A binder for this site on chorismate mutase from Carboxydothermus has a mixed surface to satisfy. Greasy leucine, valine and phenylalanine side chains lie among charged glutamates and lysines, while nearby loops offer backbone groups for hydrogen bonding. The problem is to cover the nonpolar parts without stranding the polar ones.

Target sequence: MLKGIRGAITIERDQPEEVAKATRELLETIFKENNLTVNNVVAVLFTQTKDIVSAYPAKTARELGLKGIPLMSAQEPDVIGGMPRVIRVLLFVDLGADENVKHVYLKGAAKLREDLA

Starting nanobody: QVQLVESGGGLVQAGGSLRLSCAASESISSFNSMGWFRQAPGPEREFVATITTSLYYTYYRNSVKGRFTISRDNAKNTVYLQMNNMKPEDTAVYYCAAMNVLIGPKASYVDYWGQGTQVTVSS

Folding the sequences together gives this model.
Amino acid sequence: MLKGIRGAITIERDQPEEVAKATRELLETIFKENNLTVNNVVAVLFTQTKDIVSAYPAKTARELGLKGIPLMSAQEPDVIGGMPRVIRVLLFVDLGADENVKHVYLKGAAKLREDLA
Amino acid sequence: QVQLVESGGGLVQAGGSLRLSCAASESISSFNSMGWFRQAPGPEREFVATITTSLYYTYYRNSVKGRFTISRDNAKNTVYLQMNNMKPEDTAVYYCAAMNVLIGPKASYVDYWGQGTQVTVSS
Repeated sequence: MLKGIRGAITIERDQPEEVAKATRELLETIFKENNLTVNNVVAVLFTQTKDIVSAYPAKTARELGLKGIPLMSAQEPDVIGGMPRVIRVLLFVDLGADENVKHVYLKGAAKLREDLA
Repeated sequence: QVQLVESGGGLVQAGGSLRLSCAASESISSFNSMGWFRQAPGPEREFVATITTSLYYTYYRNSVKGRFTISRDNAKNTVYLQMNNMKPEDTAVYYCAAMNVLIGPKASYVDYWGQGTQVTVSS
């Protein structure tokens, strides 16, 4: 059954290595919280705020074995009062119908989950 | 030229325990995950367990869940498989594996293999 998992993480500096490390931390935590393997992942959408221009999170996703599936990156809308330096992800996953998904919000992005509650 | 060397295999009675070790010739953080596969008579190596090298995420084949525990010691470049309450169906050659994928539960995801260690569970 197709399900969607949302996630976000902040970075402190726009550096390629920090983007890669944050993307790995976000994806690995999503995998852990949802008991995933690469076989469960159907497609991945990344967004990043306009102040992140040093690297593509999707590059890190490919290096972690999310190859041969749709990966897309976009710039997040520049909304007044929006949180800076945010990487967001939407994973489309194939899971059992009775499996619940857990969304993952890390570092400064933990505030975004509270706003949705 | 990554080398993975397994140890700790042997003969164990049903219900017994065995601990496998896999020493890597380089830092295990140069991979994204490590794991164990096994081969009994048949065409393919069967997934047993994996562990990520950065965060401590473990993933197990259903038939070993609760009996086997994968762990790692990054300082020693070593991955372990603690096998408890062993059954005759656990008899196989056990292979250490290193992978660039985060969690890949198929042999096709493995980038580097060990030579294997025989594990035999007697009734």

All structures and binding effects described here come from computation, with nothing measured. Residues are numbered sequentially along each chain, without an antibody numbering scheme. Each round edits the template, the best nanobody so far.

Q: What do Y59D in CDR2 and L102M in CDR3 do to the starting design?

A: The variant is predicted to bind far more weakly. The binder's Tyr59 originally rests on the target's Asn35 and Thr37, while its Leu102 meets target Glu28, Phe31 and Leu64. The variant has no reliable placement, so neither edit can be singled out.

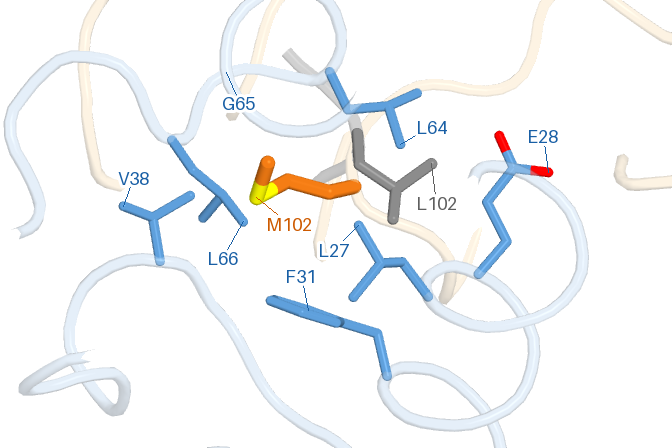
L102M near target Phe31 and Leu64, with the old side chain gray, the new one orange and target residues blue. Dashes in these pictures mark polar contacts in a single prediction; a bond that most other predictions lack is treated as absent in the text.

Q: What about L102M with L55F in CDR2 and P105D in CDR3?

A: This combination is predicted to bind more tightly and becomes the template. Flexible Met102 keeps leucine's partners and adds the target's Gly65 and Leu66, its backbone hydrogen bond moving from Leu64 to Gly65. Phe55 lies against target Glu28 and Lys32, where leucine met Glu25 and Glu28. Asp105 hydrogen-bonds to target Thr37, which proline only pressed against. The credit is shared, but methionine's presence here suggests that Y59D was the earlier trouble.

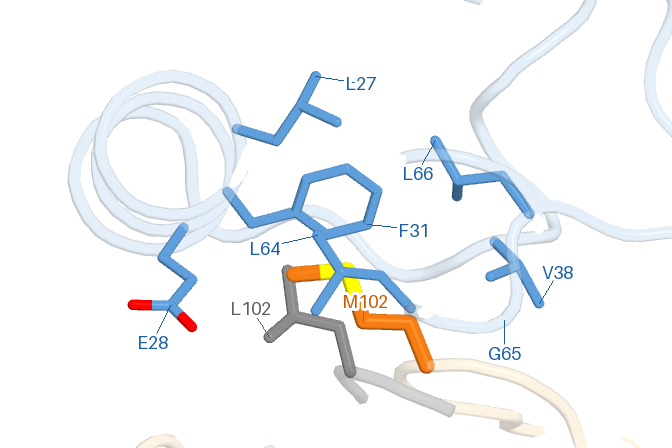
L102M beside target Phe31, Leu64, Gly65 and Leu66.

Q: How does the new template take N32V in CDR1 with Y59H?

A: Predicted binding is far weaker. The binder's Asn32 hydrogen-bonds to the backbone of target Glu63 and Leu64, which valine's nonpolar side chain cannot do. His59 still touches target Thr37, but the binder's Met102 loses its backbone bond. Either edit could be responsible.

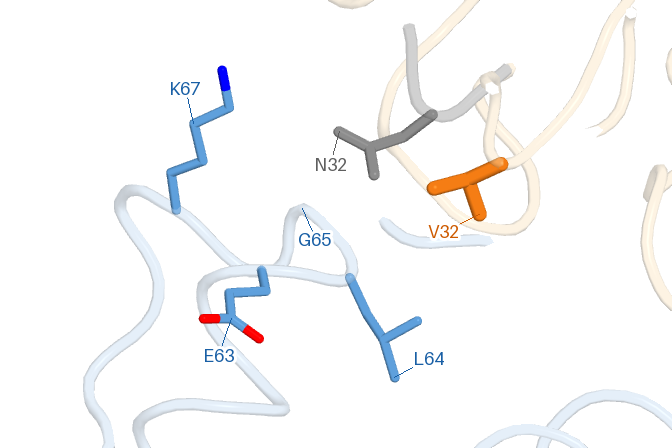
N32V near target Glu63 and Leu64.

Q: What happens with Y57S in CDR2 and Y109N in CDR3?

A: The pair is predicted to bind far more weakly, with no dependable pose. In the template, Tyr57 lies across the target's Phe31, Lys32, Asn35 and Leu36 and hydrogen-bonds to the backbone of Phe31 and Leu36. Serine has a hydroxyl but little reach. Asn109 likewise removes a ring, one that covers target Val38 and Asn39.

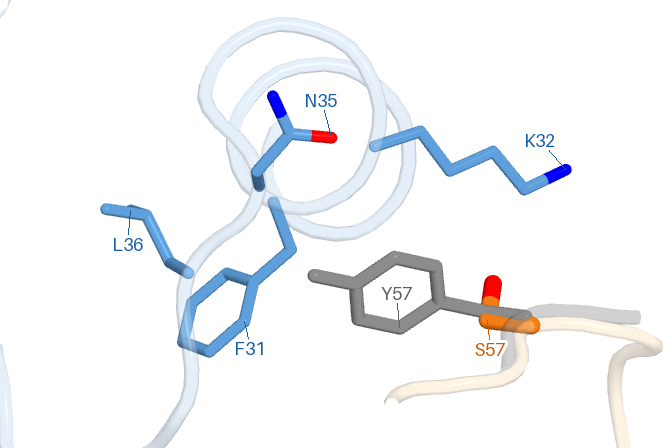
Y57S near target Phe31 and Leu36, with the variant overlaid on the template's pose.

Q: And F55L together with Y109Q?

A: The design is expected to bind far more weakly. Leu55 returns to the target's Glu25 and Glu28 and leaves Lys32, which also loses its hydrogen bond with the binder's Tyr56. Gln109 bonds to target Asn39 but lacks tyrosine's packing. Position 55 may need a broad ring, though both edits remove one.

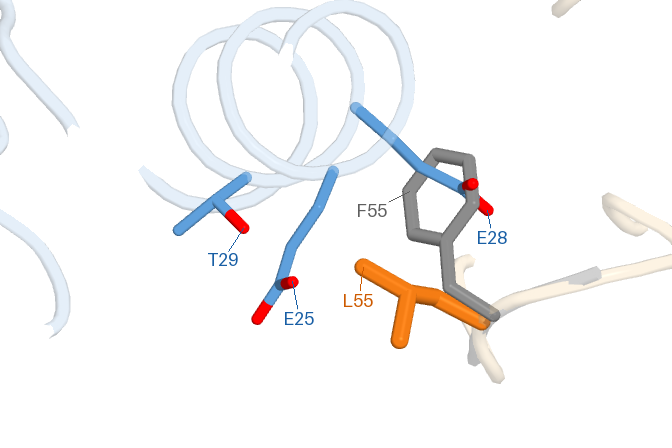
F55L near target Glu25 and Glu28, with the old binder overlaid on the new pose.

Q: Where do N32D, G104S and Y109N lead?

A: Predicted binding is about the same, so the template stays. The binder's Asp32 trades backbone hydrogen bonds for a salt bridge to target Lys67. In CDR3, Ser104 and Asn109 both hydrogen-bond to target Asn39, while Met102 loses some packing. Gains may be balancing losses. Since Asn109 is tolerated here, Y57S becomes the likelier problem in round 4.

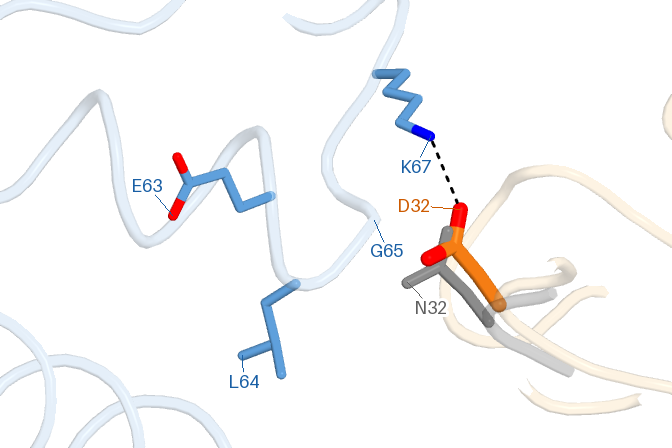
N32D near target Glu63, Gly65 and Lys67.

Q: What comes of F55H, M102N and, in CDR3, K106N?

A: The nanobody is predicted to bind far more weakly, and in a different pose. His55 moves to the target's Asn34, Asn35 and Glu99. Asn102 merely grazes the target, and Asn106 gives up lysine's hydrogen bond to target Asn39. A short amide plausibly suits the Phe31 and Leu64 patch poorly, but the shift obscures individual effects.

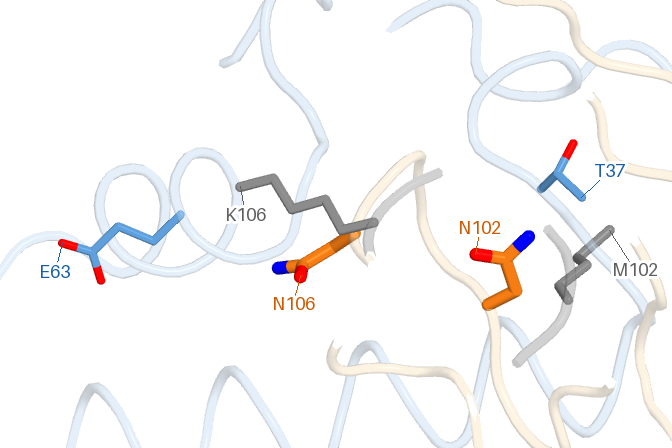
M102N and K106N near target Thr37 and Glu63, with the old binder overlaid on the new pose.

Q: How does Y59Q fare with N100L in CDR3?

A: The model has it binding far more weakly and cannot settle on a placement. Glutamine removes the ring that rests on target Thr37. The binder's Asn100 only skims target Gly65 and Lys67, so any harm from leucine might come through loop shape.

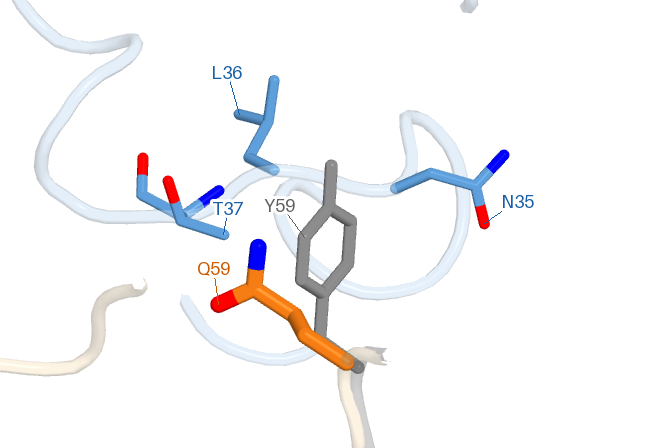
Y59Q near target Asn35 and Thr37, with the variant overlaid on the template's pose.

Q: What is the effect of Y57F and M102L?

A: Far weaker binding is predicted, and the pose becomes uncertain. Phe57 keeps the ring but lacks the hydroxyl to bond with the target's Phe31 and Leu36 backbone. Leucine already served at position 102 in the starting design, so the missing hydroxyl is the stronger suspect, although methionine's wider reach goes too.

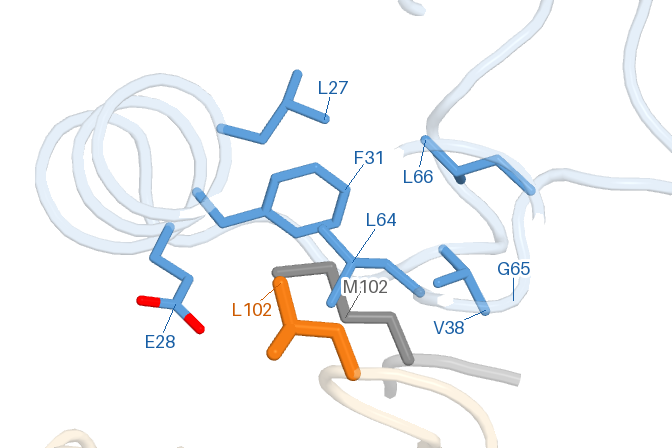
M102L among target Leu27, Phe31 and Leu64.

Q: What follows from Y57A, Y109F and the CDR3 edit I103L?

A: This trio is predicted to bind more weakly. Ala57 touches only the target's Lys32. Leu103 keeps isoleucine's backbone bond to target Val38 but loses Phe31, and Phe109 covers target Val38 and Asn39 without hydrogen bonding. The contacts do not explain why this pose holds when those with Ser57 or Phe57 do not.

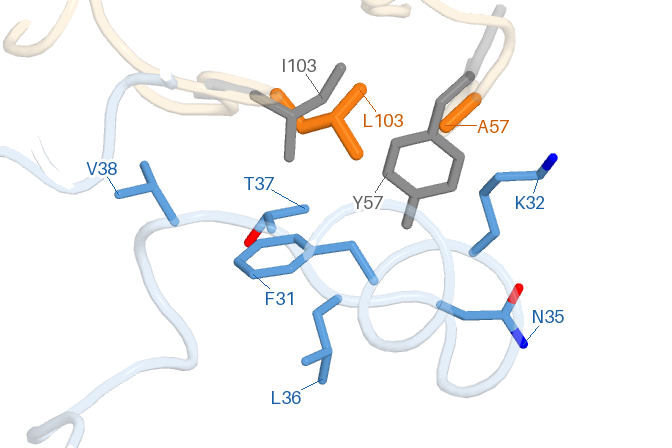
I103L and Y57A around target Phe31, Lys32 and Thr37.

Q: What do F55W and Y109V bring?

A: The result is predicted to bind more tightly, and both edits enter the template. Trp55 meets the same target residues as phenylalanine, Glu28 and Lys32, and its larger ring may cover their side-chain carbons better. Val109 makes no lasting contact, so tyrosine's hold on target Asn39 appears dispensable. The binder's Met102 now also reaches target Leu27. Neither edit is tested alone.

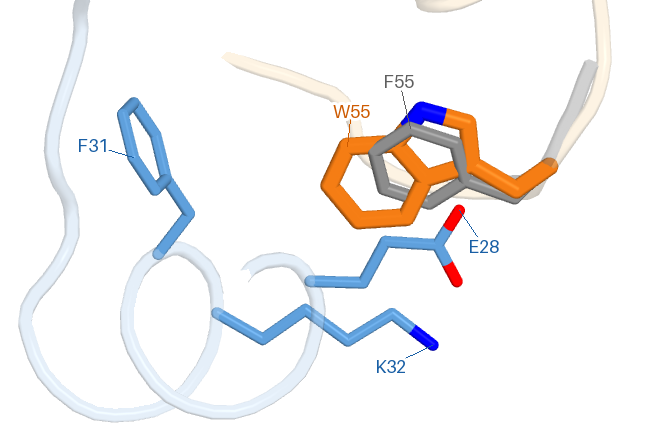
F55W beside target Glu28, Phe31 and Lys32.

Q: How does this template respond to W55F and Y59H?

A: It is expected to bind far more weakly. Phe55 retains the target's Glu28 and Lys32, His59 keeps Thr37 but leaves Asn35, and the binder's Met102 slips off target Leu27. These changes look small for such a drop. Phe55 served in the previous template, whereas His59 has now accompanied a steep fall twice, which points tentatively to histidine.

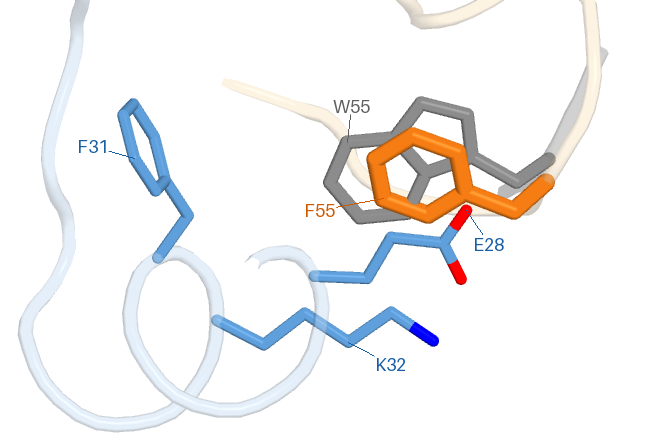
W55F beside target Glu28 and Lys32.

Q: What about Y57W, Y59N and, in CDR3, V101L?

A: Predicted binding is far weaker, with no trustworthy pose. Tryptophan is bulkier than Tyr57 and puts its hydrogen-bond donor elsewhere. Asn59 removes the ring from target Asn35 and Thr37, and Leu101 enlarges a side chain lying against target Val38. Any of these could disturb the fit.

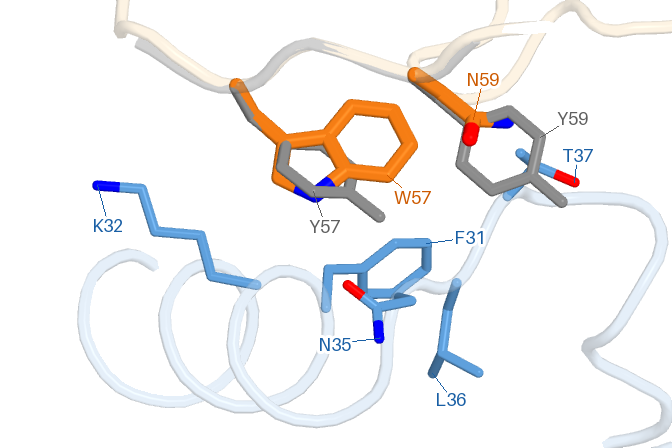
Y57W and Y59N along target Phe31, Asn35 and Thr37, with the variant overlaid on the template's pose.

Q: What happens when M102V joins K106N?

A: The variant is predicted to bind far more weakly and cannot be placed with confidence. Valine is nonpolar but probably too short to span the target's Leu27, Phe31, Leu64 and Leu66 as methionine does. Asn106 shortens a side chain that leans on target Asn39. K106N also featured in round 7, so it may share the blame.

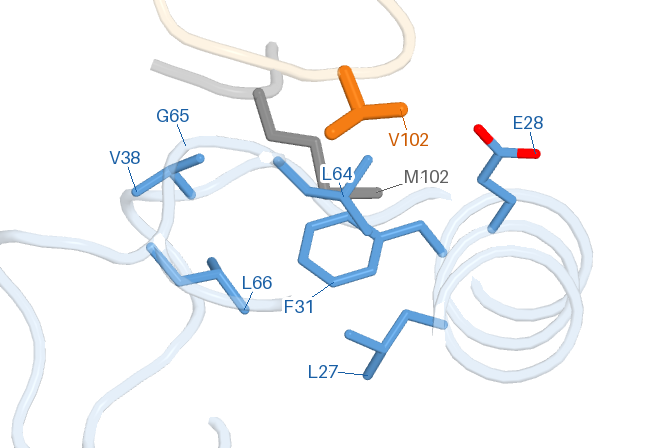
M102V among target Leu27, Phe31, Leu64 and Leu66.

Q: How do V101Q, I103F and D105I play out in CDR3?

A: Together they are predicted to bind far more weakly, leaving the pose unresolved. Glutamine makes the partner of target Val38 polar, phenylalanine may crowd target Phe31 and Thr37, and isoleucine cannot reproduce aspartate's hydrogen bond to Thr37. Their effects cannot be separated.

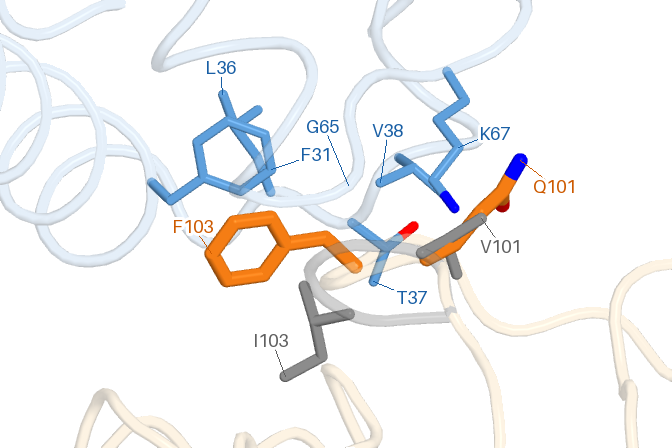
I103F and V101Q near target Phe31, Thr37 and Val38, with the variant overlaid on the template's pose.

Q: And Y57N, Y59F and D105E?

A: The prediction is for far weaker binding, without a credible pose. Asn57 can hydrogen-bond but lacks tyrosine's length and flat face against target Phe31 and Lys32. Beside target Thr37, Phe59 drops a hydroxyl and Glu105 lengthens the acid. Those milder changes cannot be judged with Tyr57 gone.

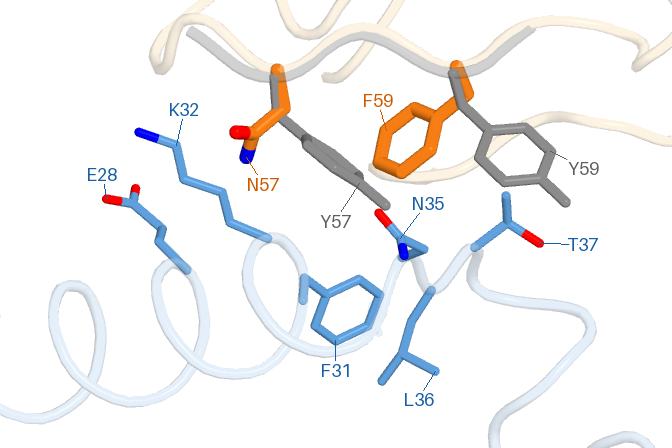
Y57N and Y59F along target Phe31, Asn35 and Thr37, with the variant overlaid on the template's pose.

Q: What do I103M and K106R do?

A: This design is predicted to bind more weakly. Met103 keeps the backbone bond to target Val38 but, like leucine earlier, loses Phe31. Arg106 gains a hydrogen bond to target Asn39, while the binder's Met102 loses target Leu27 and Leu66. Isoleucine's branching near the backbone may help seat this loop.

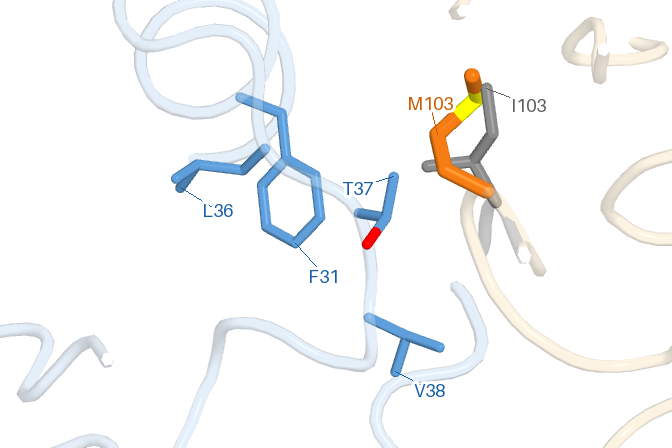
I103M near target Phe31, Thr37 and Val38.

Q: What results from Y57L, I103H and D105G?

A: The nanobody is expected to bind far more weakly, and no clear pose emerges. Leu57 offers no hydroxyl to the target's backbone, His103 puts a polar ring where isoleucine meets target Phe31, and Gly105 has no side chain for target Thr37. Each could contribute.

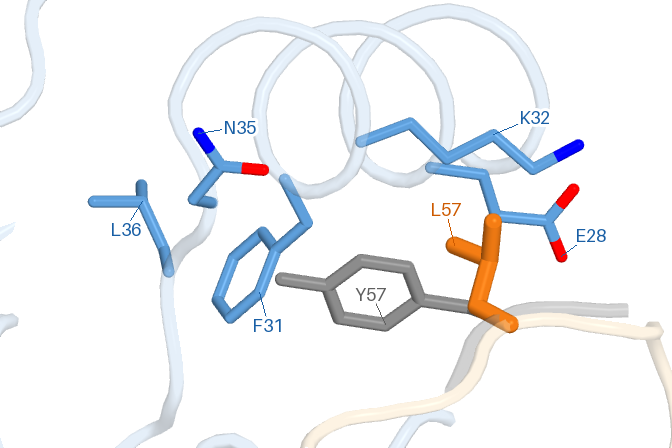
Y57L near target Phe31, Lys32 and Leu36, with the variant overlaid on the template's pose.

The best design overall is the template from round 11, carrying L55W, L102M, P105D and Y109V relative to the start. It is predicted to bind far more tightly than the starting nanobody, and its modelled interface is confident.

Final nanobody: QVQLVESGGGLVQAGGSLRLSCAASESISSFNSMGWFRQAPGPEREFVATITTSWYYTYYRNSVKGRFTISRDNAKNTVYLQMNNMKPEDTAVYYCAAMNVMIGDKASVVDYWGQGTQVTVSS

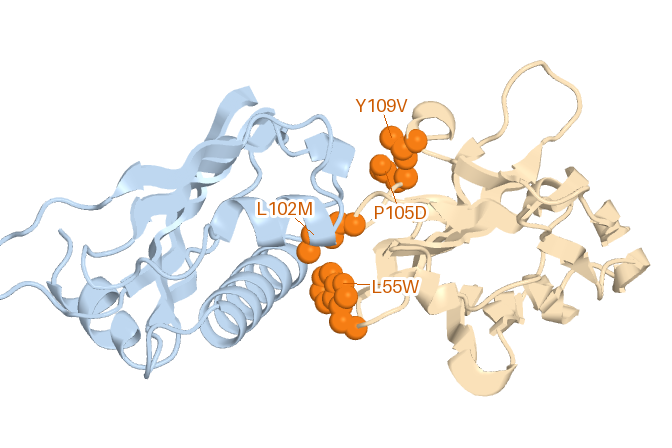
The final complex, with the target pale blue, the binder pale orange and side chains that differ from the start as orange spheres.

For this target, the predictions favor aromatic side chains in CDR2 and a nonpolar stretch in CDR3, both secured by hydrogen bonds to the target's backbone. In CDR2, that means a large ring at 55, preferably tryptophan, over the target's Glu28 and Lys32. It also means Tyr57, packing on and bonding to target Phe31 and Leu36, and Tyr59 against target Asn35 and Thr37.

In CDR3, the predictions favor long, flexible Met102 in the target's Leu27, Phe31 and Leu64 patch, with branched Ile103 touching Phe31 and pairing with the Val38 backbone. Val101, Asp105 and Lys106 complete the contact along target Val38, Thr37 and Asn39, while position 109 need not touch the target at all.

The changes to avoid are replacing Tyr57, Tyr59 or Ile103, and putting a short or polar side chain at 102. Every such variant is predicted to bind more weakly, although each carries other edits too, so these preferences remain inferences.